# Design review: a nanobody against an AfsR/SARP family regulator

The target is an AfsR/SARP family transcriptional regulator from Streptomyces, and the sequence here may be one domain of it. The binder is a nanobody of 119 residues. Structures and outcomes alike are computed: each verdict on binding is a prediction drawn from a modeled interface, not a measurement.

Target sequence: MRFGVLGPLAVWTADGEPVPIPGAKVRALLAHLLVEPGRAVSVGRLVDELWGAALPDDPGNTLQGKVSQLRRALERAEPGGRELVVSGAGASGYLLRTGPGAVDAGRF

Starting nanobody: QVQLAETGGGLVQPGGARTLSCAASESISRLIIMGWYRQAPGKPRELVAEIDQDGDTFYGDSLKGRFTISRDNAANTVNLQMNNLAPEDTALYYCNAVLARGGGESEYWGQGTQVTVSS

Co-folded model of the target and the binder:
């Protein structure tokens, strides 16, 4: 699976088929995980980046919902896609597991 | 344990409309995702629609524009409005819910409600 961040966020299967990512917050979640692929981003940081001062009533649970939607979208596009979004130790954060050259920003 | 009960199924004419409702035994404000899946005879179960705690929605590819999912927190239900129904929409419709627990999640399913579209 390949990711483009140099323009609008874009996702493709290995075969080059576009992958729809639902909703502005789910796309923002993916974008934040793509800044440093393979490095976990904490729950607190993701909550701050996605909602800022306008927090939902239960930010951790709401974030888990966004993560679940992202995993489901990736799995629908390609078998094993959900496994690219990995929970950190003790569910302290999330990371995106990518292969070499999968992110266009990392090519520059 | 979360129990899910679907209502609103039945026979409908082509071009007709129907609303399915799913009642949950847990407050739906605690469920991180609720959604609807369907299974026609001889086919795999497929996503129809899902909705998260922010109200963000996602629909199956062939269902955009005809189906609308919504949460009703006051009634503690998740509803599926289906419009312009066709024989291809005939299926057993299942409510699905996800509860967050610690670092994991638990998934729950209803028993299903049959929707049959025929002349």
């Amino acid at each position: 699976m390949r990711f483009g961040v140099l323009g609008p966020l874009a996702v493709w299967t290995a075969d080059g088929e576009p992958v729809p990512i639902p909703g502005a917050k789910v796309r923002a979640l993916l974008a934040h995980l793509l800044v440093e692929p393979g490095r976990a981003v904490s729950v607190g940081r993701l909550v701050d980046e996605l909602w800022g001062a306008a927090l939902p009533d239960d930010p951790g649970n709401t974030l888990q919902g966004k993560v679940s939607q992202l995993r489901r979208a990736l799995e629908r596009a390609e078998p094993g896609g959900r496994e690219l979004v990995v929970s950190g130790a003790g569910a302290s954060g999330y990371l995106l597991r990518t292969g070499p050259g999968a992110v266009d920003a990392g090519r520059f | 344990q979360v129990q899910l009960a679907e209502t609103g199924g039945g026979l409908v004419q082509p071009g007709g409309a129907r609303t399915l409702s799913c009642a949950a035994s847990e407050s739906i404000s605690r469920l991180i995702i609720m959604g609807w899946y369907r299974q026609a005879p001889g086919k795999p179960r497929e996503l129809v629609a899902e909705i998260d705690q922010d109200g963000d929605t996602f629909y199956g590819d062939s269902l955009k524009g005809r189906f609308t999912i919504s949460r009703d927190n006051a009634a503690n239900t998740v509803n599926l409005q289906m419009n312009n129904l066709a024989p291809e929409d005939t299926a057993l419709y299942y409510c699905n819910a996800v509860l967050a627990r610690g670092g994991g999640e638990s998934e729950y399913w209803g028993q299903g409600t049959q929707v049959t579209v025929s002349s």

Residues are numbered sequentially along each chain, so nanobody numbers will not match the usual antibody schemes.

## The site and the starting contacts

The target offers a mostly helical surface rich in positive charge: K25, K66, R72, R76 and R82. Between the charges lie polar and small residues, N61, Q64, G65, S68 and Q69, and a loop supplies P20, P22 and G23.

In the starting model, the binder's I32 and I33 (CDR1) rested on the small and polar helix residues. Its CDR2 acids faced the charges, E50 at R72 and D52, D54 and D56 at K66, while F58 lay against P22 and R76. E107 in CDR3 also paired with R72.

## CDR1 and CDR2 across the helix

The first round combined E50M with G104P. E50 held a salt bridge to the target's R72; G104, in CDR3, only grazed Q64. On the matter of E50M + G104P, binding was predicted to improve, and both edits were carried forward. M50 now lay against Q69 and R72, E105 took up a salt bridge to R72, and the backbones of G102 and G103 hydrogen-bonded to Q64. The new CDR3 contacts may account for the gain, but the two edits were not separated.

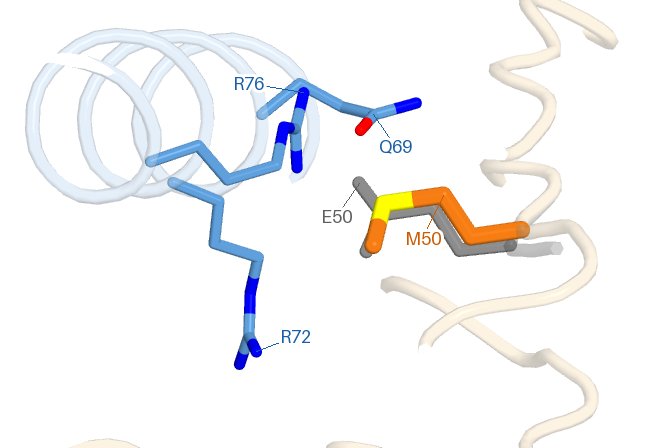
E50M, with the old side chain in gray, the new one in orange and the target's Q69, R72 and R76 in blue. Dashes in these pictures mark polar contacts in a single prediction; the text counts only contacts that most of the models share.

The next round tried R30Y + I33T on the current lead. R30 made slight contact with N61, and I33 sat against S68 and Q69. For the binder in complex with the target, the variant was a strongly affinity-reducing change by prediction, and the lead stood. The model found no reliable placement for it. T33 is more polar than isoleucine, which may have weakened that contact.

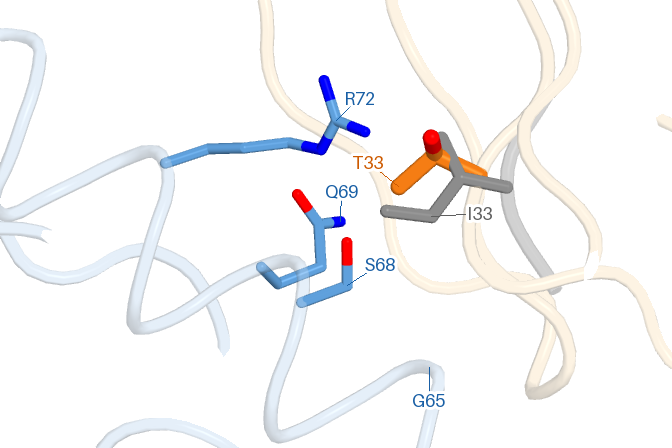
I33T laid onto the earlier design's pose, with the target's G65, S68, Q69 and R72.

Then came I32W + F58Y. I32 touched N61, Q64 and G65, while F58 covered P22 and R76. In the presence of these edits, predicted binding appeared greatly diminished, so neither was kept. Again no trustworthy pose emerged. Tryptophan is much larger than isoleucine, and its bulk at position 32 is a likely problem.

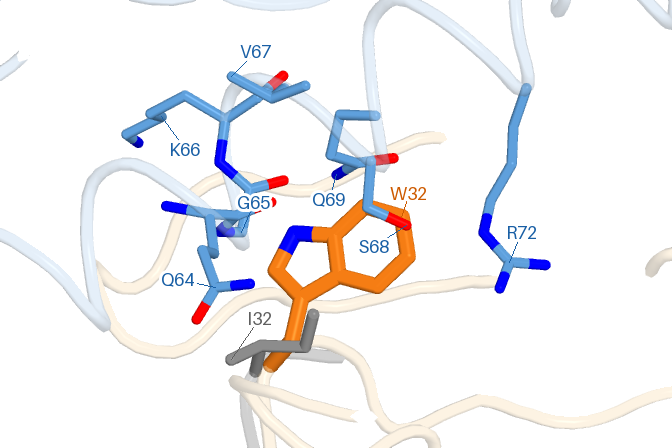
I32W laid onto the earlier design's pose, with the target's Q64, G65, K66, V67, S68, Q69 and R72.

I33N + D54W followed. I33 still met S68 and Q69; D54 bridged to K66, hydrogen-bonded to the target's W51, and also touched K25 and T62. The pair appeared severely detrimental to binding in the prediction, and the lead was unchanged. The variant's docking was too uncertain to read contacts from. A polar side chain at 33 had now accompanied two failures, though each time with a partner edit.

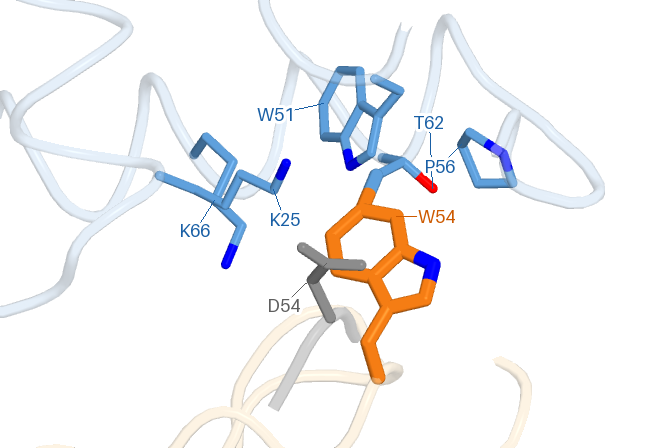
D54W, with the target's K25, W51, P56, T62 and K66.

## Positions 33 and 58, and the acids beside them

This round paired I33V with F58L, at the S68/Q69 contact and the P22/R76 contact respectively. On the matter of I33V + F58L, binding was predicted to improve, and both edits joined the lead. V33 kept its contacts and added G65; L58 kept P22 and reached R72 and A73 in place of R76. Y37 regained a hydrogen bond to R72. Both new residues are nonpolar but smaller, which may have let the surfaces settle closer.

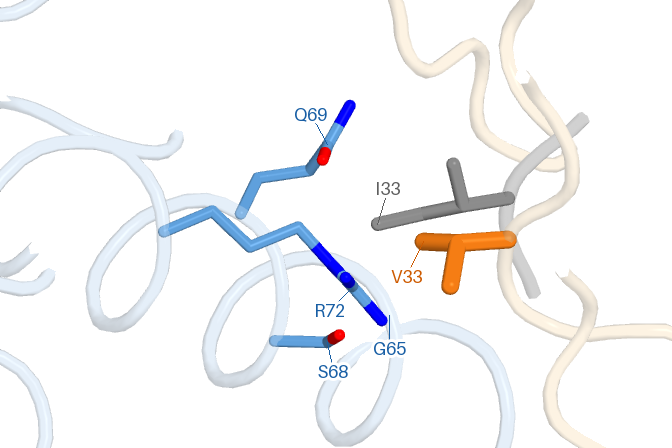
I33V, with the target's G65, S68, Q69 and R72.

D52N + G103K came next. D52 formed a salt bridge with K66 and lay against Q69, while G103 gave a backbone hydrogen bond to Q64. For the modeled complex, this was a strongly affinity-reducing change, and it was dropped. No dependable pose was returned. Asparagine has no charge to offer K66, a plausible part of the loss.

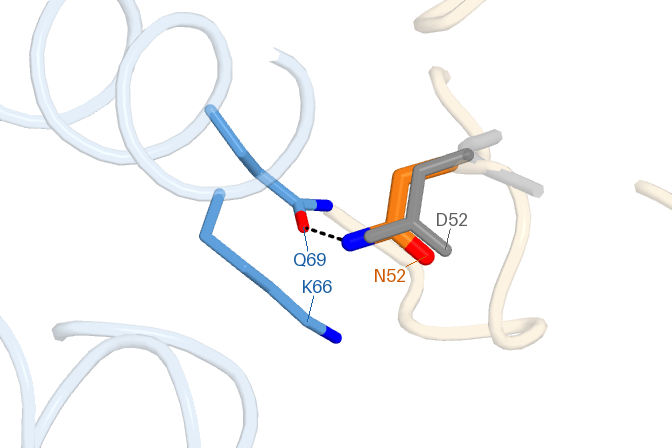
D52N, with the target's K66 and Q69.

M50E + A100S returned position 50 to its original acid. M50 was resting on R72, and A100 on Q64. In the presence of these edits, predicted binding appeared greatly diminished, and M50 and A100 stayed. Yet E50 regained its salt bridge to R72 and added a hydrogen bond to Q69, and S100 hydrogen-bonded to Q64. V33 lost S68, and L58 lost R72 and A73. The contacts do not clearly explain so large a drop.

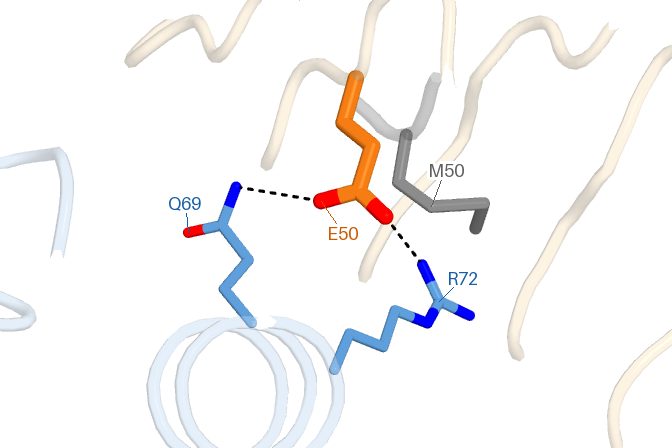
M50E, with the target's Q69 and R72.

L58F + G103L was next. L58 touched P22, R72 and A73; G103 still offered its backbone to Q64. The pair appeared highly detrimental to binding in the prediction, and the lead held. The variant had no pose worth trusting. Since phenylalanine had served at 58 in earlier leads, the bulk added at glycine 103 is one suspect, though the edits were never split.

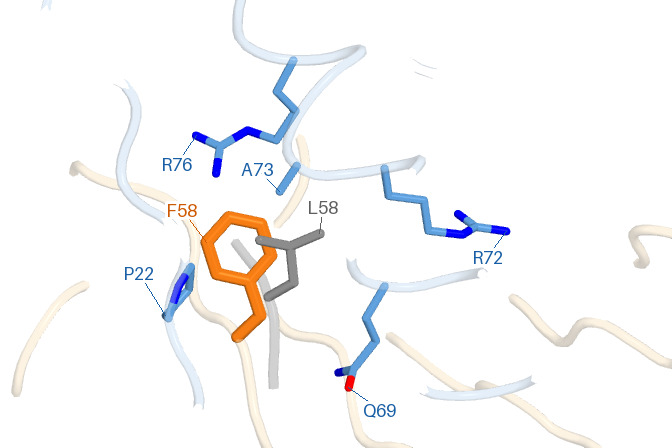
L58F, with the target's P22, Q69, R72, A73 and R76.

## The CDR3 loop and the lysine patch

G102R + E107I altered two CDR3 positions with light contacts, G102 near N61 and Q64, and E107 near R72. On the matter of this pair, binding was predicted to suffer badly, and neither edit was retained. R102 formed a salt bridge with the target's D58, met G60 and kept a backbone hydrogen bond to Q64. I107 touched nothing steadily. The loss of an acid near R72 may have mattered more than the new bridge.

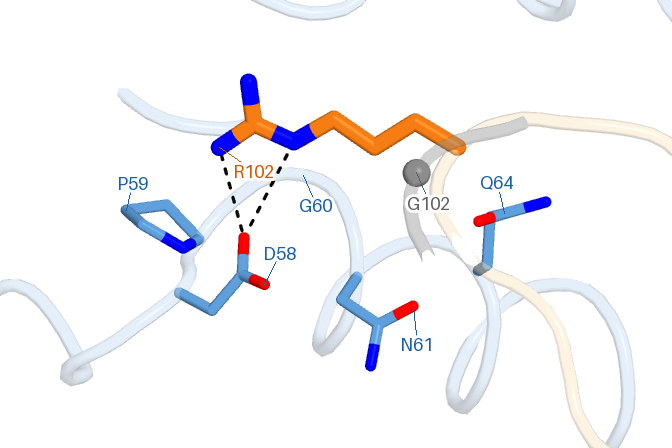
G102R, with the target's D58, P59, G60, N61 and Q64.

D52N returned, now with E105W. D52 still bridged to K66 and touched Q69; E105 sat loosely near Q64 and R71. For the binder in complex with the target, this was predicted to be a strongly affinity-reducing change, and the lead remained. The model could not place the variant with confidence. Both edits remove negative charge from a binder facing a basic surface, a reasonable explanation.

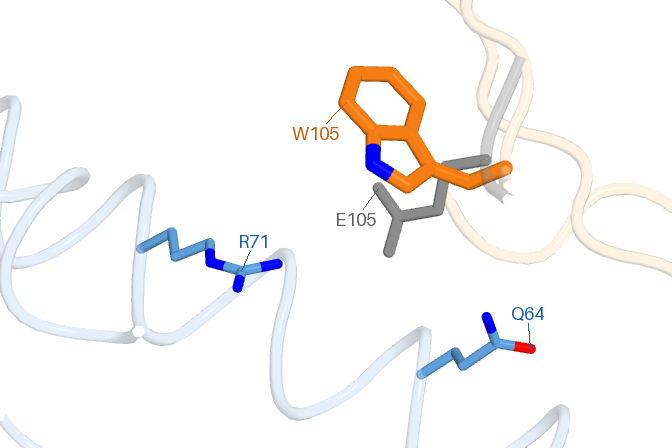
E105W laid onto the earlier design's pose, with the target's Q64 and R71.

M50E was then tried again, this time with D54S. M50 rested on R72, and D54 bridged to K66. In the presence of these edits, predicted binding appeared enhanced, and both were carried forward. E50 paired with R72 and hydrogen-bonded to Q69, S54 made only light contact with P56 and T62, and Y37 and L47 gained contacts at R76 and P22. The acid opposite R72 may help, but the same change had failed beside A100S, so its partner matters.

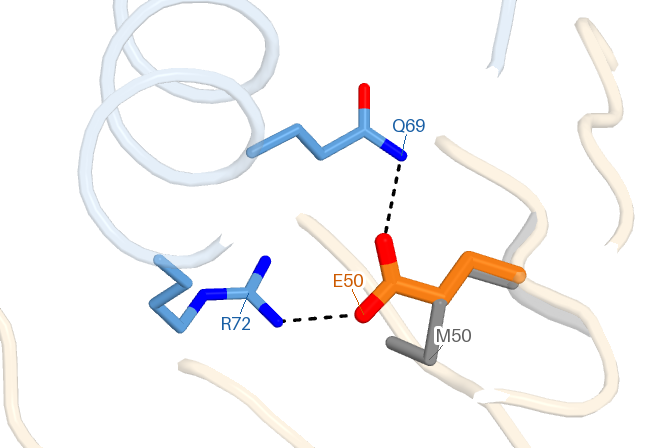
M50E, with the old binder laid onto the new pose and the target's Q69 and R72.

## Position 32 and its CDR3 neighbors

I32L + R101D followed. I32 lay on Q64 and G65; R101 had no steady contact. The pair appeared inconsequential for predicted binding, and the lead was left as it was. L32 held the same residues and added N61, D101 touched nothing, and G103 lost its hydrogen bond to Q64. Leucine and isoleucine are similar in size and polarity, which fits the flat result.

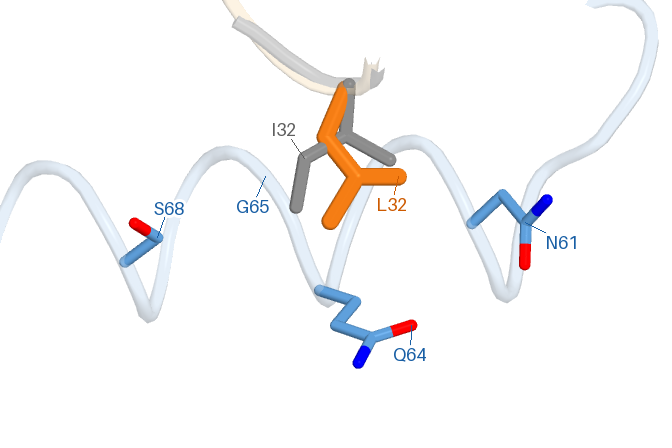
I32L, with the target's N61, Q64, G65 and S68.

A100L + G102D changed two residues that brushed N61 and Q64. On the matter of this pair, binding was predicted to be unaffected, so neither was adopted. L100 settled on Q64 and D102 lost contact, while I32 let go of Q64 and G103 of its hydrogen bond there. The gains and losses may simply have cancelled.

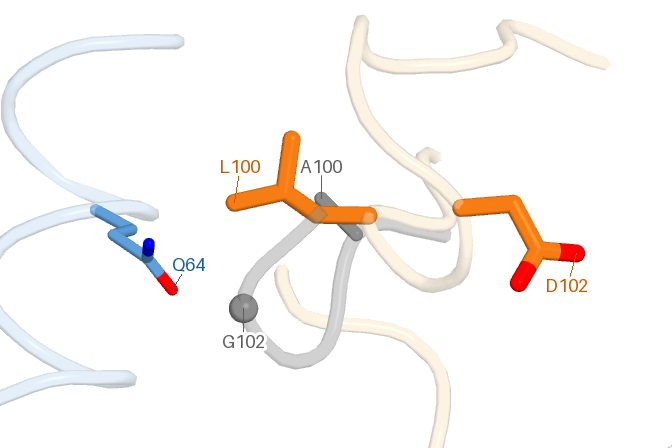
A100L and G102D, with the target's Q64.

E50R + E107P came next. E50 held R72 and Q69; E107 was only near R72. For the modeled complex, this was a strongly affinity-reducing change, and it was rejected. No credible pose resulted. R50 would set positive charge against R72, a likely source of repulsion.

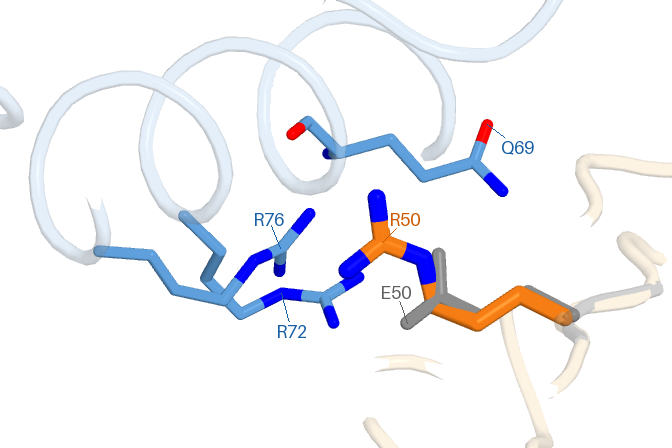
E50R laid onto the earlier design's pose, with the target's Q69, R72 and R76.

I32H + L58T tested both nonpolar contacts, I32 on Q64 and G65 and L58 on P22 and G23. In the presence of these edits, predicted binding appeared diminished, and the lead stayed. H32 gained hydrogen bonds to N61 and Q64, and T58 kept its neighbors, but L47 lost R76. More polar side chains at both positions may have cost more than the hydrogen bonds returned.

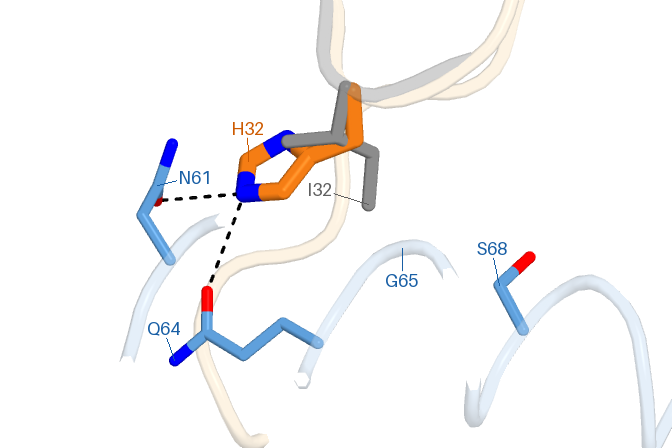
I32H, with the target's N61, Q64, G65 and S68.

Y59F + A100R involved two light contacts, Y59 at P22 and A100 at N61 and Q64. The pair appeared inconsequential for predicted binding and was not carried forward. F59 stayed near P22. R100 lay on Q64 but close to the like-charged R71, which may have offset the added contact.

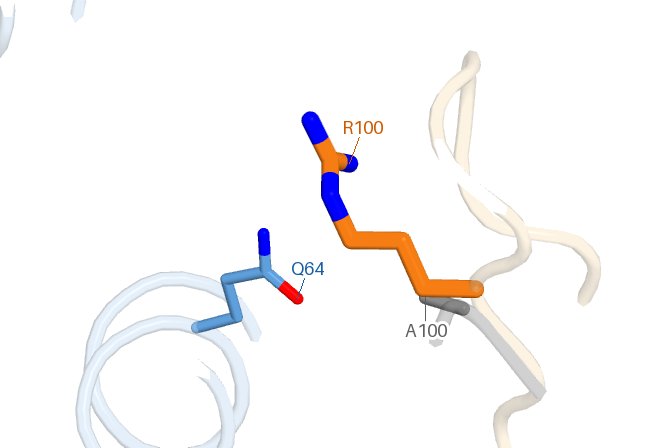
A100R, with the target's Q64.

## The CDR2 rim and position 32 again

D56E + N96E was next. D56 bridged to K66, and N96 skimmed R72. On the matter of this pair, binding was predicted to suffer, and D56 and N96 remained. E56 kept the bridge and reached K25, and E96 formed a new one with R72. The contacts offer no explanation for the decline.

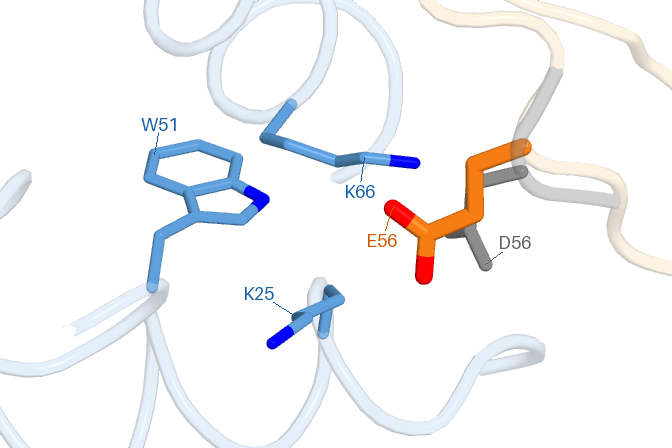
D56E, with the target's K25, W51 and K66.

S54E + Y59R replaced two lightly placed residues, S54 near P56 and T62 and Y59 near P22. For the binder in complex with the target, the variant was predicted to be a strongly affinity-reducing change, and it was set aside. E54 bridged to K66 and hydrogen-bonded to W51, but Y37 lost R76 and V33 lost Q69. R59 sat near R76, where like charges may have interfered.

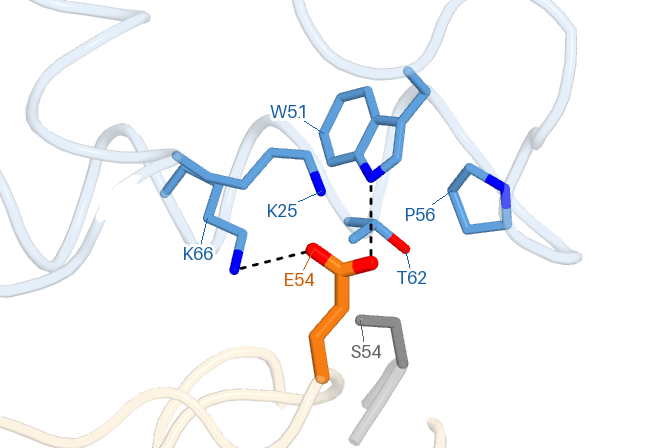
S54E, with the target's K25, W51, P56, T62 and K66.

I32L was then paired with R101Y. I32 was on Q64 and G65, and R101 was free of the target. In the presence of these edits, predicted binding appeared unaffected, and the lead was kept. L32 again added N61, Y101 made no steady contact, and E105 gained S68. Similar nonpolar side chains at 32 again seem interchangeable.

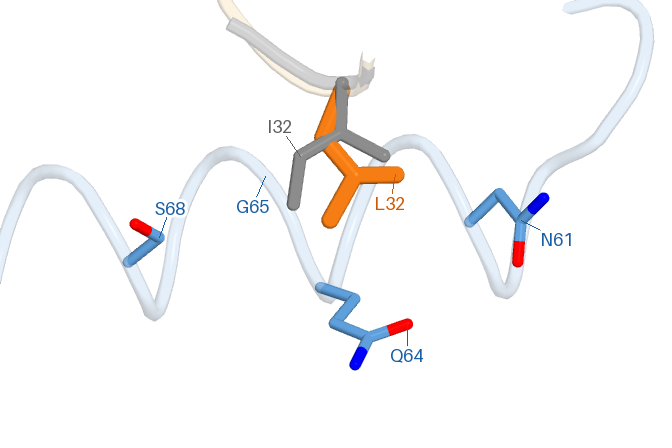
I32L, with the target's N61, Q64, G65 and S68.

## What this target wants from a binder

The best design overall carries I33V, D54S, F58L and G104P relative to the start, with E50 restored. It is predicted to bind far better than the starting nanobody.

Final nanobody: QVQLAETGGGLVQPGGARTLSCAASESISRLIVMGWYRQAPGKPRELVAEIDQSGDTLYGDSLKGRFTISRDNAANTVNLQMNNLAPEDTALYYCNAVLARGGPESEYWGQGTQVTVSS

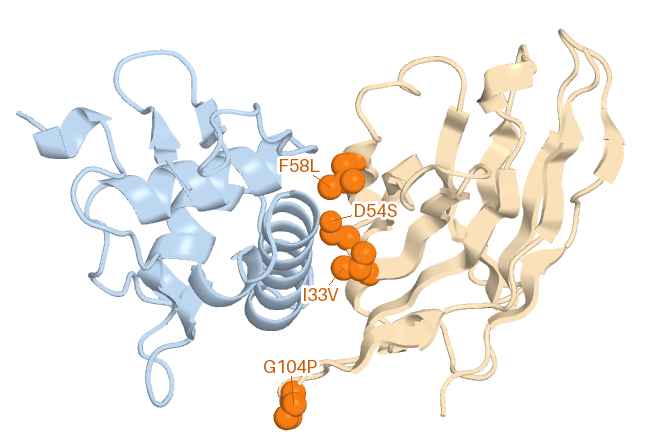
The whole final complex, with the target in pale blue, the binder in pale orange, and the side chains that differ from the start as orange spheres.

The predictions favor acids opposite the basic helix. D52 and D56 meet K66, and E50 meets R72. D52N fell far both times, though never alone, and the longer E56 came with a decline. Position 50 accepted methionine in an earlier lead, but arginine there accompanied a large loss. More acid is not automatically better: S54 belongs to the best design, while E54 and E96 appeared in weaker variants despite new salt bridges.

Between the charges, the predictions favor compact nonpolar side chains. Valine suits position 33, where threonine and asparagine accompanied failures. Isoleucine or leucine suits 32, while tryptophan and histidine came with losses. Leucine at 58 covers P22 and G23; threonine there came with a weaker prediction.

In CDR3, keeping G103 looks prudent, since lysine and leucine both coincided with collapse. Its backbone bond to Q64 is not essential, however, as variants without it held level. Position 101 looks free to vary. Added positive charge near R72 or R76 is best avoided. Most edits traveled in pairs, so testing them singly is the natural next step.